The target was a 109-residue portion of myotubularin-related protein 9. Its site for the binder, an antibody Fv, lay mostly on β-strands, with a contribution from a neighbouring loop.

Target sequence: MEFAELIKTPRVDGVVLHRPFLPTVEGTLCLTGHHLILSSRQDNTEELWLLHSNIDSIEKRFVGSLGSIIVKCKDLRVIQLDIPGMDECLNIASSIEVKASAPDLHHDP

Starting design: VH: QVQLVQSGAEVKKPGASVKVSCKASGYTLIYNIMSWVRQAPGQGLEWMGWIYAYYGLTNYAQKLQGRVTMTTDTSTSTAYMELRSLRSDDTAVYYCARSEGSGLEAFDLWGRGTLVTVSS VL: DIQMTQSPSSVSASVGDRVTITCRASQGISFFLAWYQQKPGKAPKLLIYAADILQSGVPSRFSGSGSGTDFTLTISSLQPEDFATYYCQQDYQVPYTFGGGTKVEIK

A model of the two together, with the target as the first chain:
Amino acid sequence: MEFAELIKTPRVDGVVLHRPFLPTVEGTLCLTGHHLILSSRQDNTEELWLLHSNIDSIEKRFVGSLGSIIVKCKDLRVIQLDIPGMDECLNIASSIEVKASAPDLHHDP
Amino acid sequence: QVQLVQSGAEVKKPGASVKVSCKASGYTLIYNIMSWVRQAPGQGLEWMGWIYAYYGLTNYAQKLQGRVTMTTDTSTSTAYMELRSLRSDDTAVYYCARSEGSGLEAFDLWGRGTLVTVSS
Amino acid sequence: DIQMTQSPSSVSASVGDRVTITCRASQGISFFLAWYQQKPGKAPKLLIYAADILQSGVPSRFSGSGSGTDFTLTISSLQPEDFATYYCQQDYQVPYTFGGGTKVEIK
């Protein structure tokens, strides 16, 4: 068991989610053992629930302190997460890469 | 029903400034990057820059740095591009464009374009 | 800056023909490649994003392929409404740059 699997689920506020044909959503991003989750405080806003195993690849972009993670899914969707803070973005991206490549021993409480 | 409505055509002399407006409807302007792209007559497309109002960020093409300012007015849901010290080679159709679909900078929504003619 | 080299600059084709347009980036751009169609006097229209994903409302005769530096737009059976100019665009890093365009004309 790698040390990274014991770390608390990262949580970042002020994340903006872009999805095809859906309204842009601002909310809080959380990583769990199996899911990437974005929750909004705004009424009638859908949460994002994305299985790590559905992620094909990611790419990172930075402008100043803003980091973006572009996620290409195995079902050919592309979404984008804009994350305020370079260190936060790098940590999230690294966690996604570890969880997406790990064996089926991932645990979601 | 999501659309971008641009201001009308303009004729300017060299040295003047132009400010083009782009009114957004059907989505939240500040959470999306708004890009400006221009096309000289008979030529290809040139990206000018973008504004990301929610994070307070702008990014301008280096060749235009110092001459361009991109802003938004949230109360009217309108983006603006101002180009100063106009030259004849600034004659072009100016487009505002949004990348709402995937969140990438692939532009899924365009204004109709605003012709700016710079002539002496 | 990333240079986008698009070829051919023009193609003369008949309705029903298969048309292939290529785009080469001066450096690796992963899947960050879009294709646009533009008709005279109109704004560009997005056809393909992320190299191979078809935009909603775009006919399935359009397809994209490639990654890294070499990309292709294919029209499997050209229709009358497809006579237009096509542009590729990288959205990997600023400044976002466009290819020089490919004009598809009736033969």

Residues were numbered sequentially along each chain; H: and L: mark the binder's heavy and light chains, and target residues carry no prefix. All structures and binding effects were computed, and none was measured. Each round applied its replacements to the incumbent, the best design so far, and was judged against it.

In round 1, H:Asn32Ser, H:Glu100Ser and L:Ser56Leu left predicted binding about the same. The heavy-chain serines gave up hydrogen bonds to Thr24, while L:Leu56 lay against Phe21 as the serine had. Those bonds may have been worth little, or their loss offset. The starting design remained the incumbent.

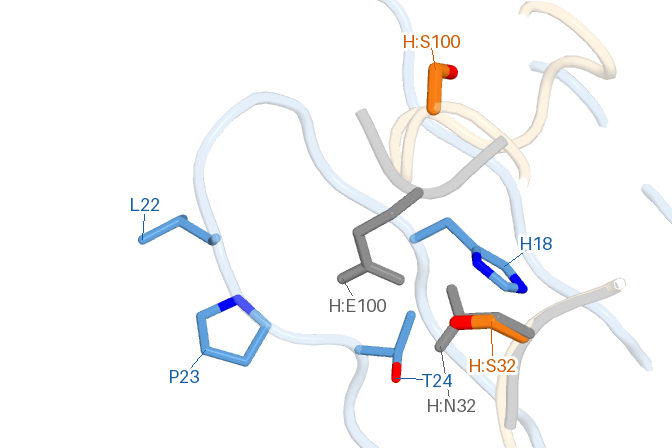
H:Glu100Ser and H:Asn32Ser near His18 and Thr24, with old side chains gray, new ones orange and target residues blue. Here and below, any dashes link polar atoms that lie close in one sampled model; the text goes by what most predictions agree on, which may be fewer bonds.

Round 2 combined H:Trp50Gly, H:Glu100His and L:Phe32Asp, and was predicted to bind worse. The variant could not be placed reliably on the target. Previously H:Trp50 had covered Val63, and L:Phe32 had covered Glu59, Arg61 and Ile70, so losing these rings and bringing an acid near Glu59 were plausible costs.

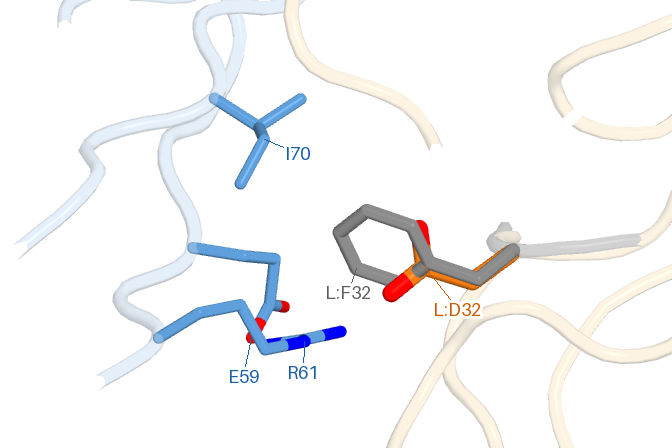
L:Phe32Asp, overlaid on the earlier pose, with Glu59, Arg61 and Ile70.

In round 3, H:Glu100Tyr with L:Ser56Pro came out ahead in the prediction. Where the glutamate had hydrogen-bonded to the Thr24 backbone, H:Tyr100 rested against Arg19, Pro20 and Val78, bonded to the Val78 backbone and reached His18 through its own backbone. L:Pro56 kept the Phe21 contact. The ring's broader footprint was the likelier cause, though it was not tested alone. Both replacements were carried forward.

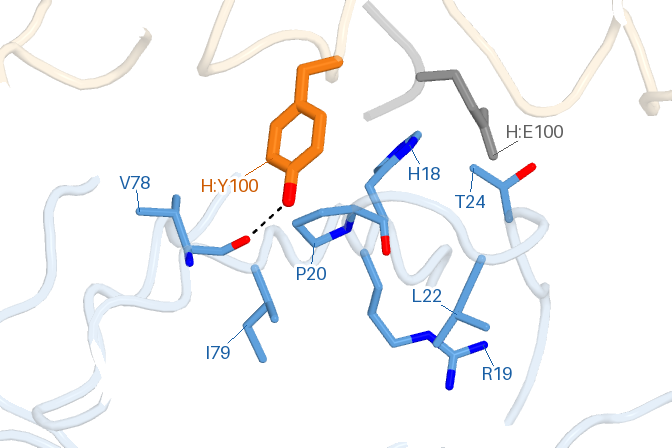
H:Glu100Tyr with His18, Arg19, Pro20, Thr24 and Val78.

Round 4 brought H:Tyr54Phe, H:Leu104Ile and L:Phe31Leu, and predicted binding was stronger. H:Phe54 lost the hydrogen bond to Glu26 but still lay against Val16 and Glu26, and now Gly14. H:Ile104 only grazed Gln80, formerly a hydrogen-bond partner, and L:Leu31 let go of Glu59 and Ile70. Elsewhere, H:Ser102 gained bonds to the His18 and Arg19 backbones, while light-chain bonds to Glu59 and Arg61 disappeared. These mixed changes did not clearly explain the gain. All three replacements entered the incumbent.

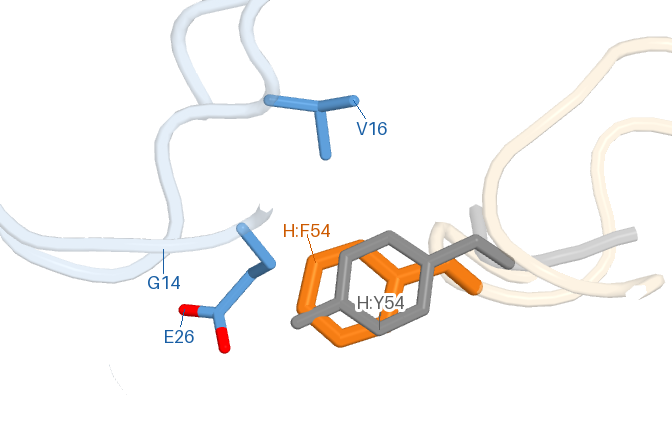
H:Tyr54Phe with Gly14, Val16 and Glu26.

In round 5, H:Phe54Lys and L:Ile29Val were predicted to weaken binding greatly, and no dependable complex emerged. L:Ile29 had made no steady contact, so suspicion fell mainly on exchanging the ring over Gly14 and Val16 for a flexible, charged chain.

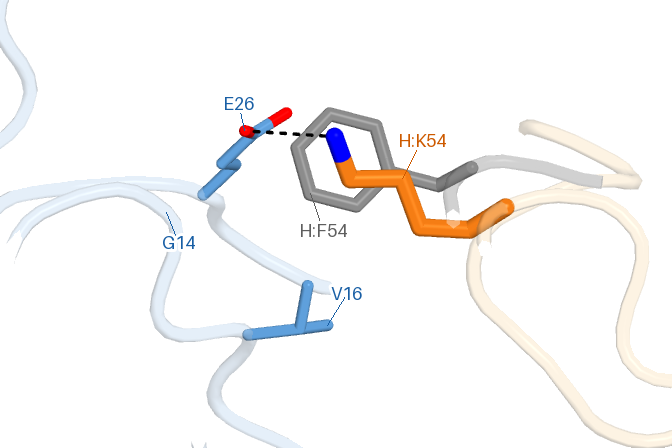
H:Phe54Lys with Gly14, Val16 and Glu26.

Round 6, H:Gly103Asn alone, came out far behind in the prediction, with no trustworthy binding mode. The glycine backbone had hydrogen-bonded to Gln80. A side chain probably lacked room there, or disfavoured a loop shape open to glycine.

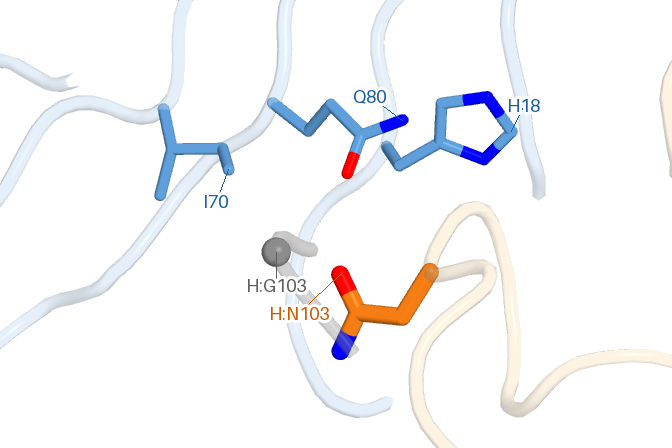
H:Gly103Asn, overlaid on the earlier pose, with His18, Ile70 and Gln80.

In round 7, the H:Tyr100Trp variant was predicted to bind better. The incumbent's tyrosine by then only brushed Pro20 and Phe21, whereas tryptophan settled against His18, Arg19, Pro20, Val78, Ile79 and Gln80. The larger indole apparently bridged the target's loop and strand more fully. H:Ser102 left the His18–Pro20 stretch and, with H:Gly103, hydrogen-bonded to Ser68, while H:Ile104 reached Ile70. This variant became the incumbent.

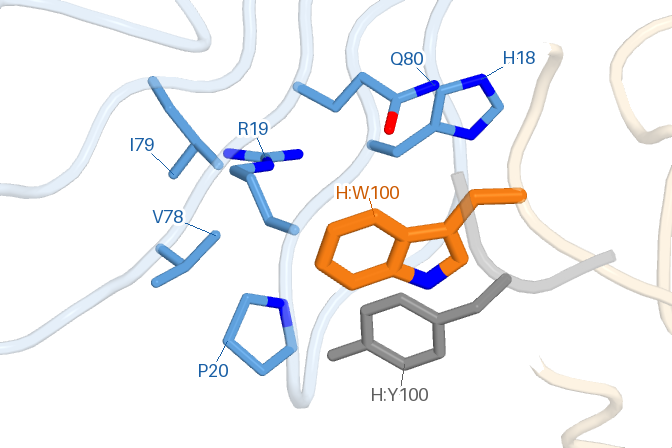
H:Tyr100Trp with His18–Pro20 and Val78–Gln80, the old binder overlaid on the new pose.

Round 8 paired H:Asn32Asp with H:Tyr55Phe, and predicted binding was much weaker. H:Asp32 kept the hydrogen bond to Thr24. H:Phe55 retained the ring's packing but, lacking a hydroxyl, lost bonds to the backbones of Gly14, Val16 and Asp82. That loss was the likely cause, although the added negative charge could have contributed.

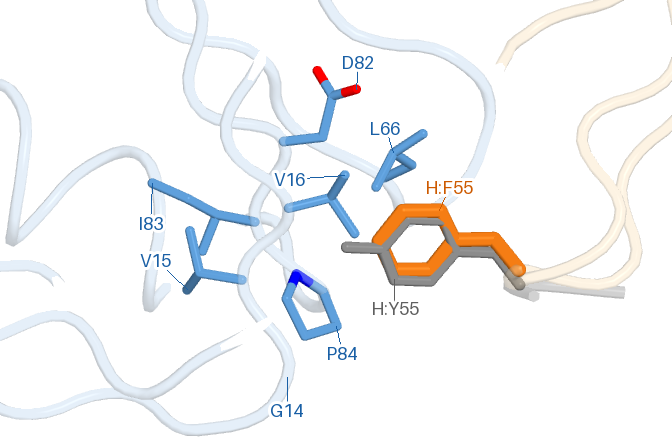
H:Tyr55Phe with Gly14, Val16, Leu66, Asp82 and Pro84.

In round 9, H:Phe54Arg was expected to hurt binding. Arginine formed a salt bridge with Glu26 but abandoned Gly14 and Val16. In keeping with the tyrosine and lysine variants, covering this nonpolar patch seemed to matter more than pairing with the acid.

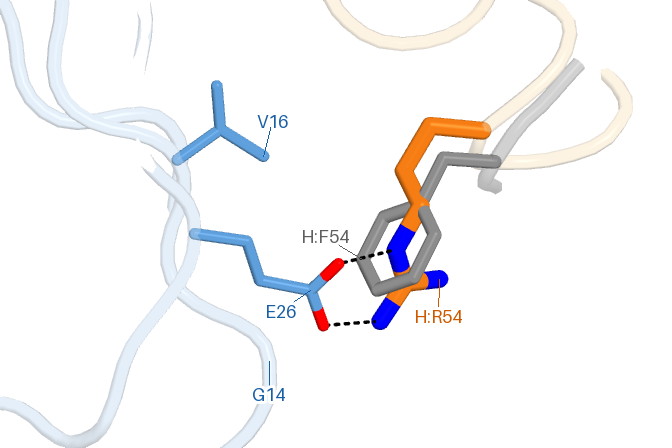
H:Phe54Arg with Gly14, Val16 and Glu26.

Round 10 combined H:Tyr31Asp, H:Trp100Glu and L:Leu31Phe, and was predicted to bind far worse. H:Asp31 lost the tyrosine's hold on Val16, Thr24 and Glu26, and H:Glu100 traded the broad indole contact for Phe21 alone. The binder shifted, breaking hydrogen bonds to Thr24 and His18. L:Phe31 lay against Glu59, Ile70 and Lys72, evidently without compensating.

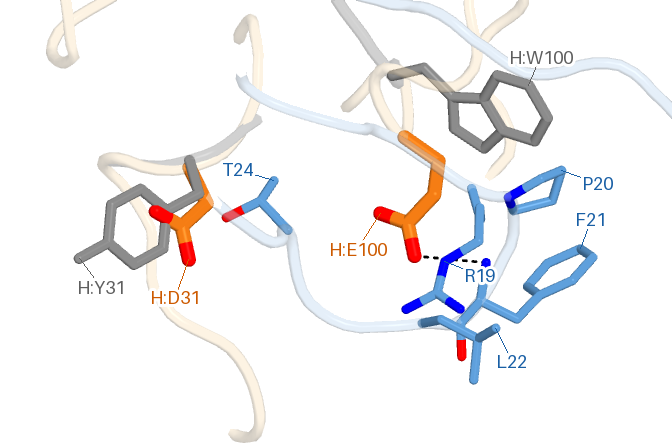
H:Trp100Glu and H:Tyr31Asp with Arg19, Pro20, Phe21 and Thr24, the old binder overlaid on the new pose.

In round 11, H:Phe54Met, H:Leu57Pro and L:Leu31His came out far behind in the prediction, and the binder's placement was uncertain. The ring over Val16 was gone, as was the leucine against Leu66, and proline may have distorted the backbone. L:Leu31 had hardly met the target, but blame could not be apportioned.

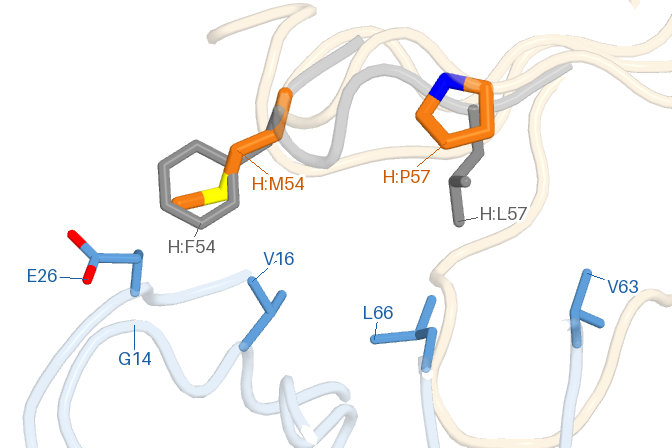
H:Phe54Met and H:Leu57Pro, overlaid on the earlier pose, with Val16, Glu26, Val63 and Leu66.

In round 12, H:Gly101His was predicted to weaken binding sharply. Both old and new residues met the target only lightly, but H:Trp100 lost His18 and Ile79, and H:Tyr52 lost its hydrogen bond to His18. The added bulk seemed to dislodge neighbouring contacts.

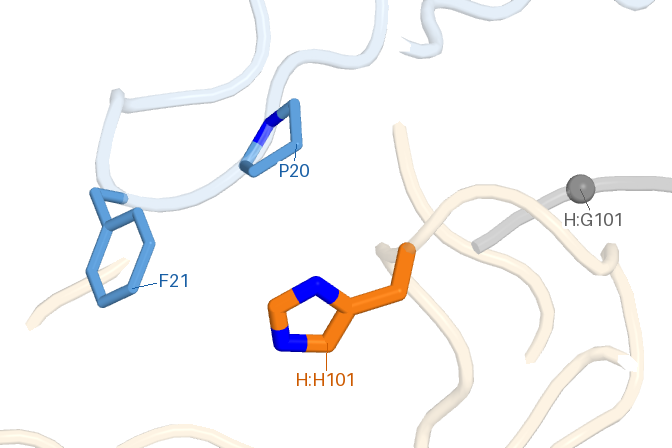
H:Gly101His with Pro20 and Phe21, the old binder overlaid on the new pose.

With H:Tyr52Phe and L:Tyr96Pro in round 13, predicted binding was far weaker, and no reliable complex was obtained. Phenylalanine lacked the hydroxyl for the bonds H:Tyr52 had made to His18 and Asp82. L:Tyr96 had only grazed Arg61, but proline might have altered its loop, so either replacement could have been responsible.

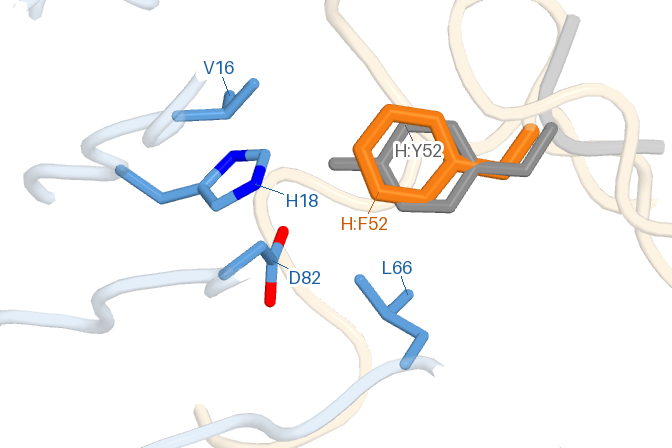
H:Tyr52Phe with Val16, His18, Leu66 and Asp82.

In round 14, H:Tyr31Asp with H:Ile104Leu was expected to hurt considerably. Aspartate made only glancing contacts where the ring had covered Val16, Thr24 and Glu26, and Glu26 may have repelled it. H:Leu104 kept its backbone bond to Gln80 but lost Ile70. The two effects were not separated.

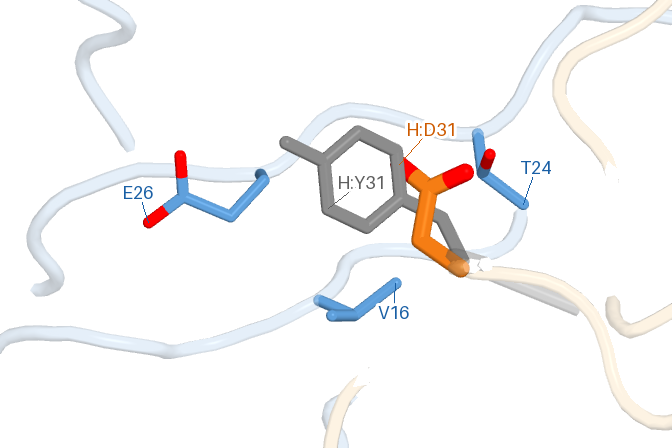
H:Tyr31Asp with Val16, Thr24 and Glu26.

Round 15 repeated H:Tyr31Asp and H:Ile104Leu, added L:Leu31Phe, and was also predicted to bind far worse. L:Phe31 engaged Glu59, Ile70 and Lys72, and H:Leu104 met Val78 instead of Ile70. However, H:Asp31 again made little contact and H:Asn32 lost Thr24. The extra light-chain packing did not rescue the pair.

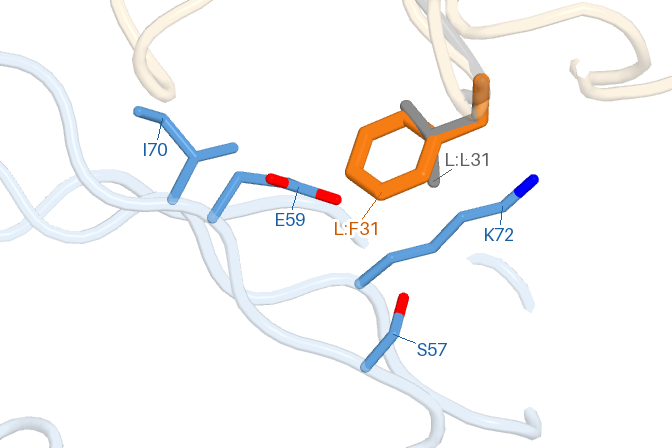
L:Leu31Phe with Glu59, Ile70 and Lys72, the old binder overlaid on the new pose.

In round 16, H:Trp100Glu alone made predicted binding much weaker. Glutamate merely skimmed His18, Arg19 and Pro20 and lost Val78, Ile79 and Gln80, while the neighbouring bonds to Ser68 disappeared. This supported the inference that the site preferred a large aromatic surface.

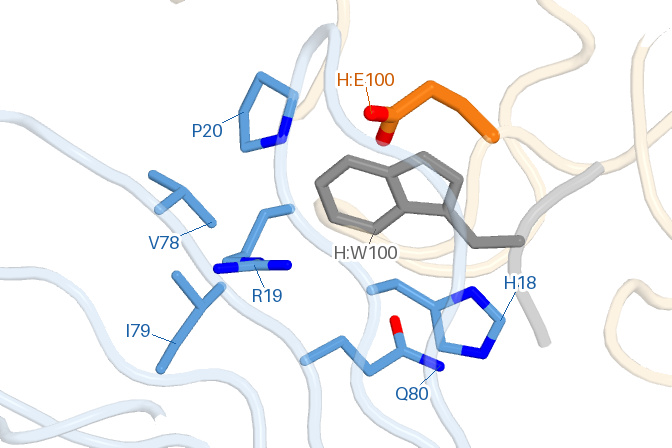
H:Trp100Glu with His18–Pro20 and Val78–Gln80.

The best design overall was that of round 7, which differed from the start by H:Tyr54Phe, H:Glu100Trp, H:Leu104Ile, L:Phe31Leu and L:Ser56Pro. It was predicted to bind far better than the starting design, with moderate confidence in the modelled interface.

Final design: VH: QVQLVQSGAEVKKPGASVKVSCKASGYTLIYNIMSWVRQAPGQGLEWMGWIYAFYGLTNYAQKLQGRVTMTTDTSTSTAYMELRSLRSDDTAVYYCARSWGSGIEAFDLWGRGTLVTVSS VL: DIQMTQSPSSVSASVGDRVTITCRASQGISLFLAWYQQKPGKAPKLLIYAADILQPGVPSRFSGSGSGTDFTLTISSLQPEDFATYYCQQDYQVPYTFGGGTKVEIK

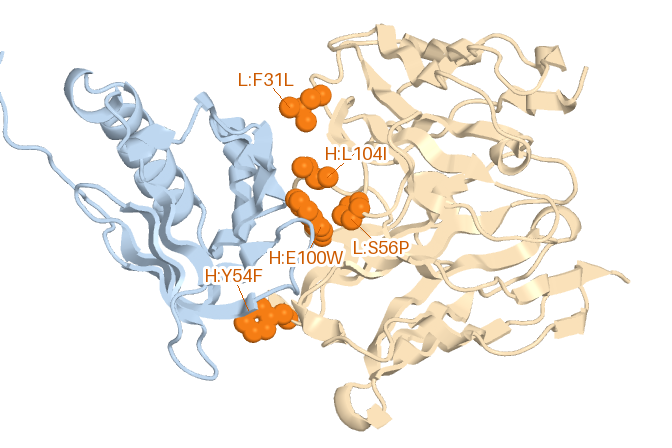
The final complex, with the target pale blue, the binder pale orange and side chains differing from the start as orange spheres.

Against this target, the predictions favoured an interface carried by heavy-chain aromatics. Single replacements gave the clearest support to H:Trp100, spanning His18–Pro20 and Val78–Gln80, and H:Phe54, covering Gly14 and Val16. Combined replacements suggested keeping the ring of H:Tyr31 and the hydrogen-bonding hydroxyls of H:Tyr52 and H:Tyr55. Nonpolar side chains at H:50, H:57, H:104 and L:32 supplied contacts to Val63, Leu66 and Ile70, though none was tested alone, and a ring at L:31 appeared dispensable. The predictions disfavoured an acid at H:100 and probably at H:31, a positive charge at H:54 even with a salt bridge, and bulkier residues in place of H:Gly101 or H:Gly103.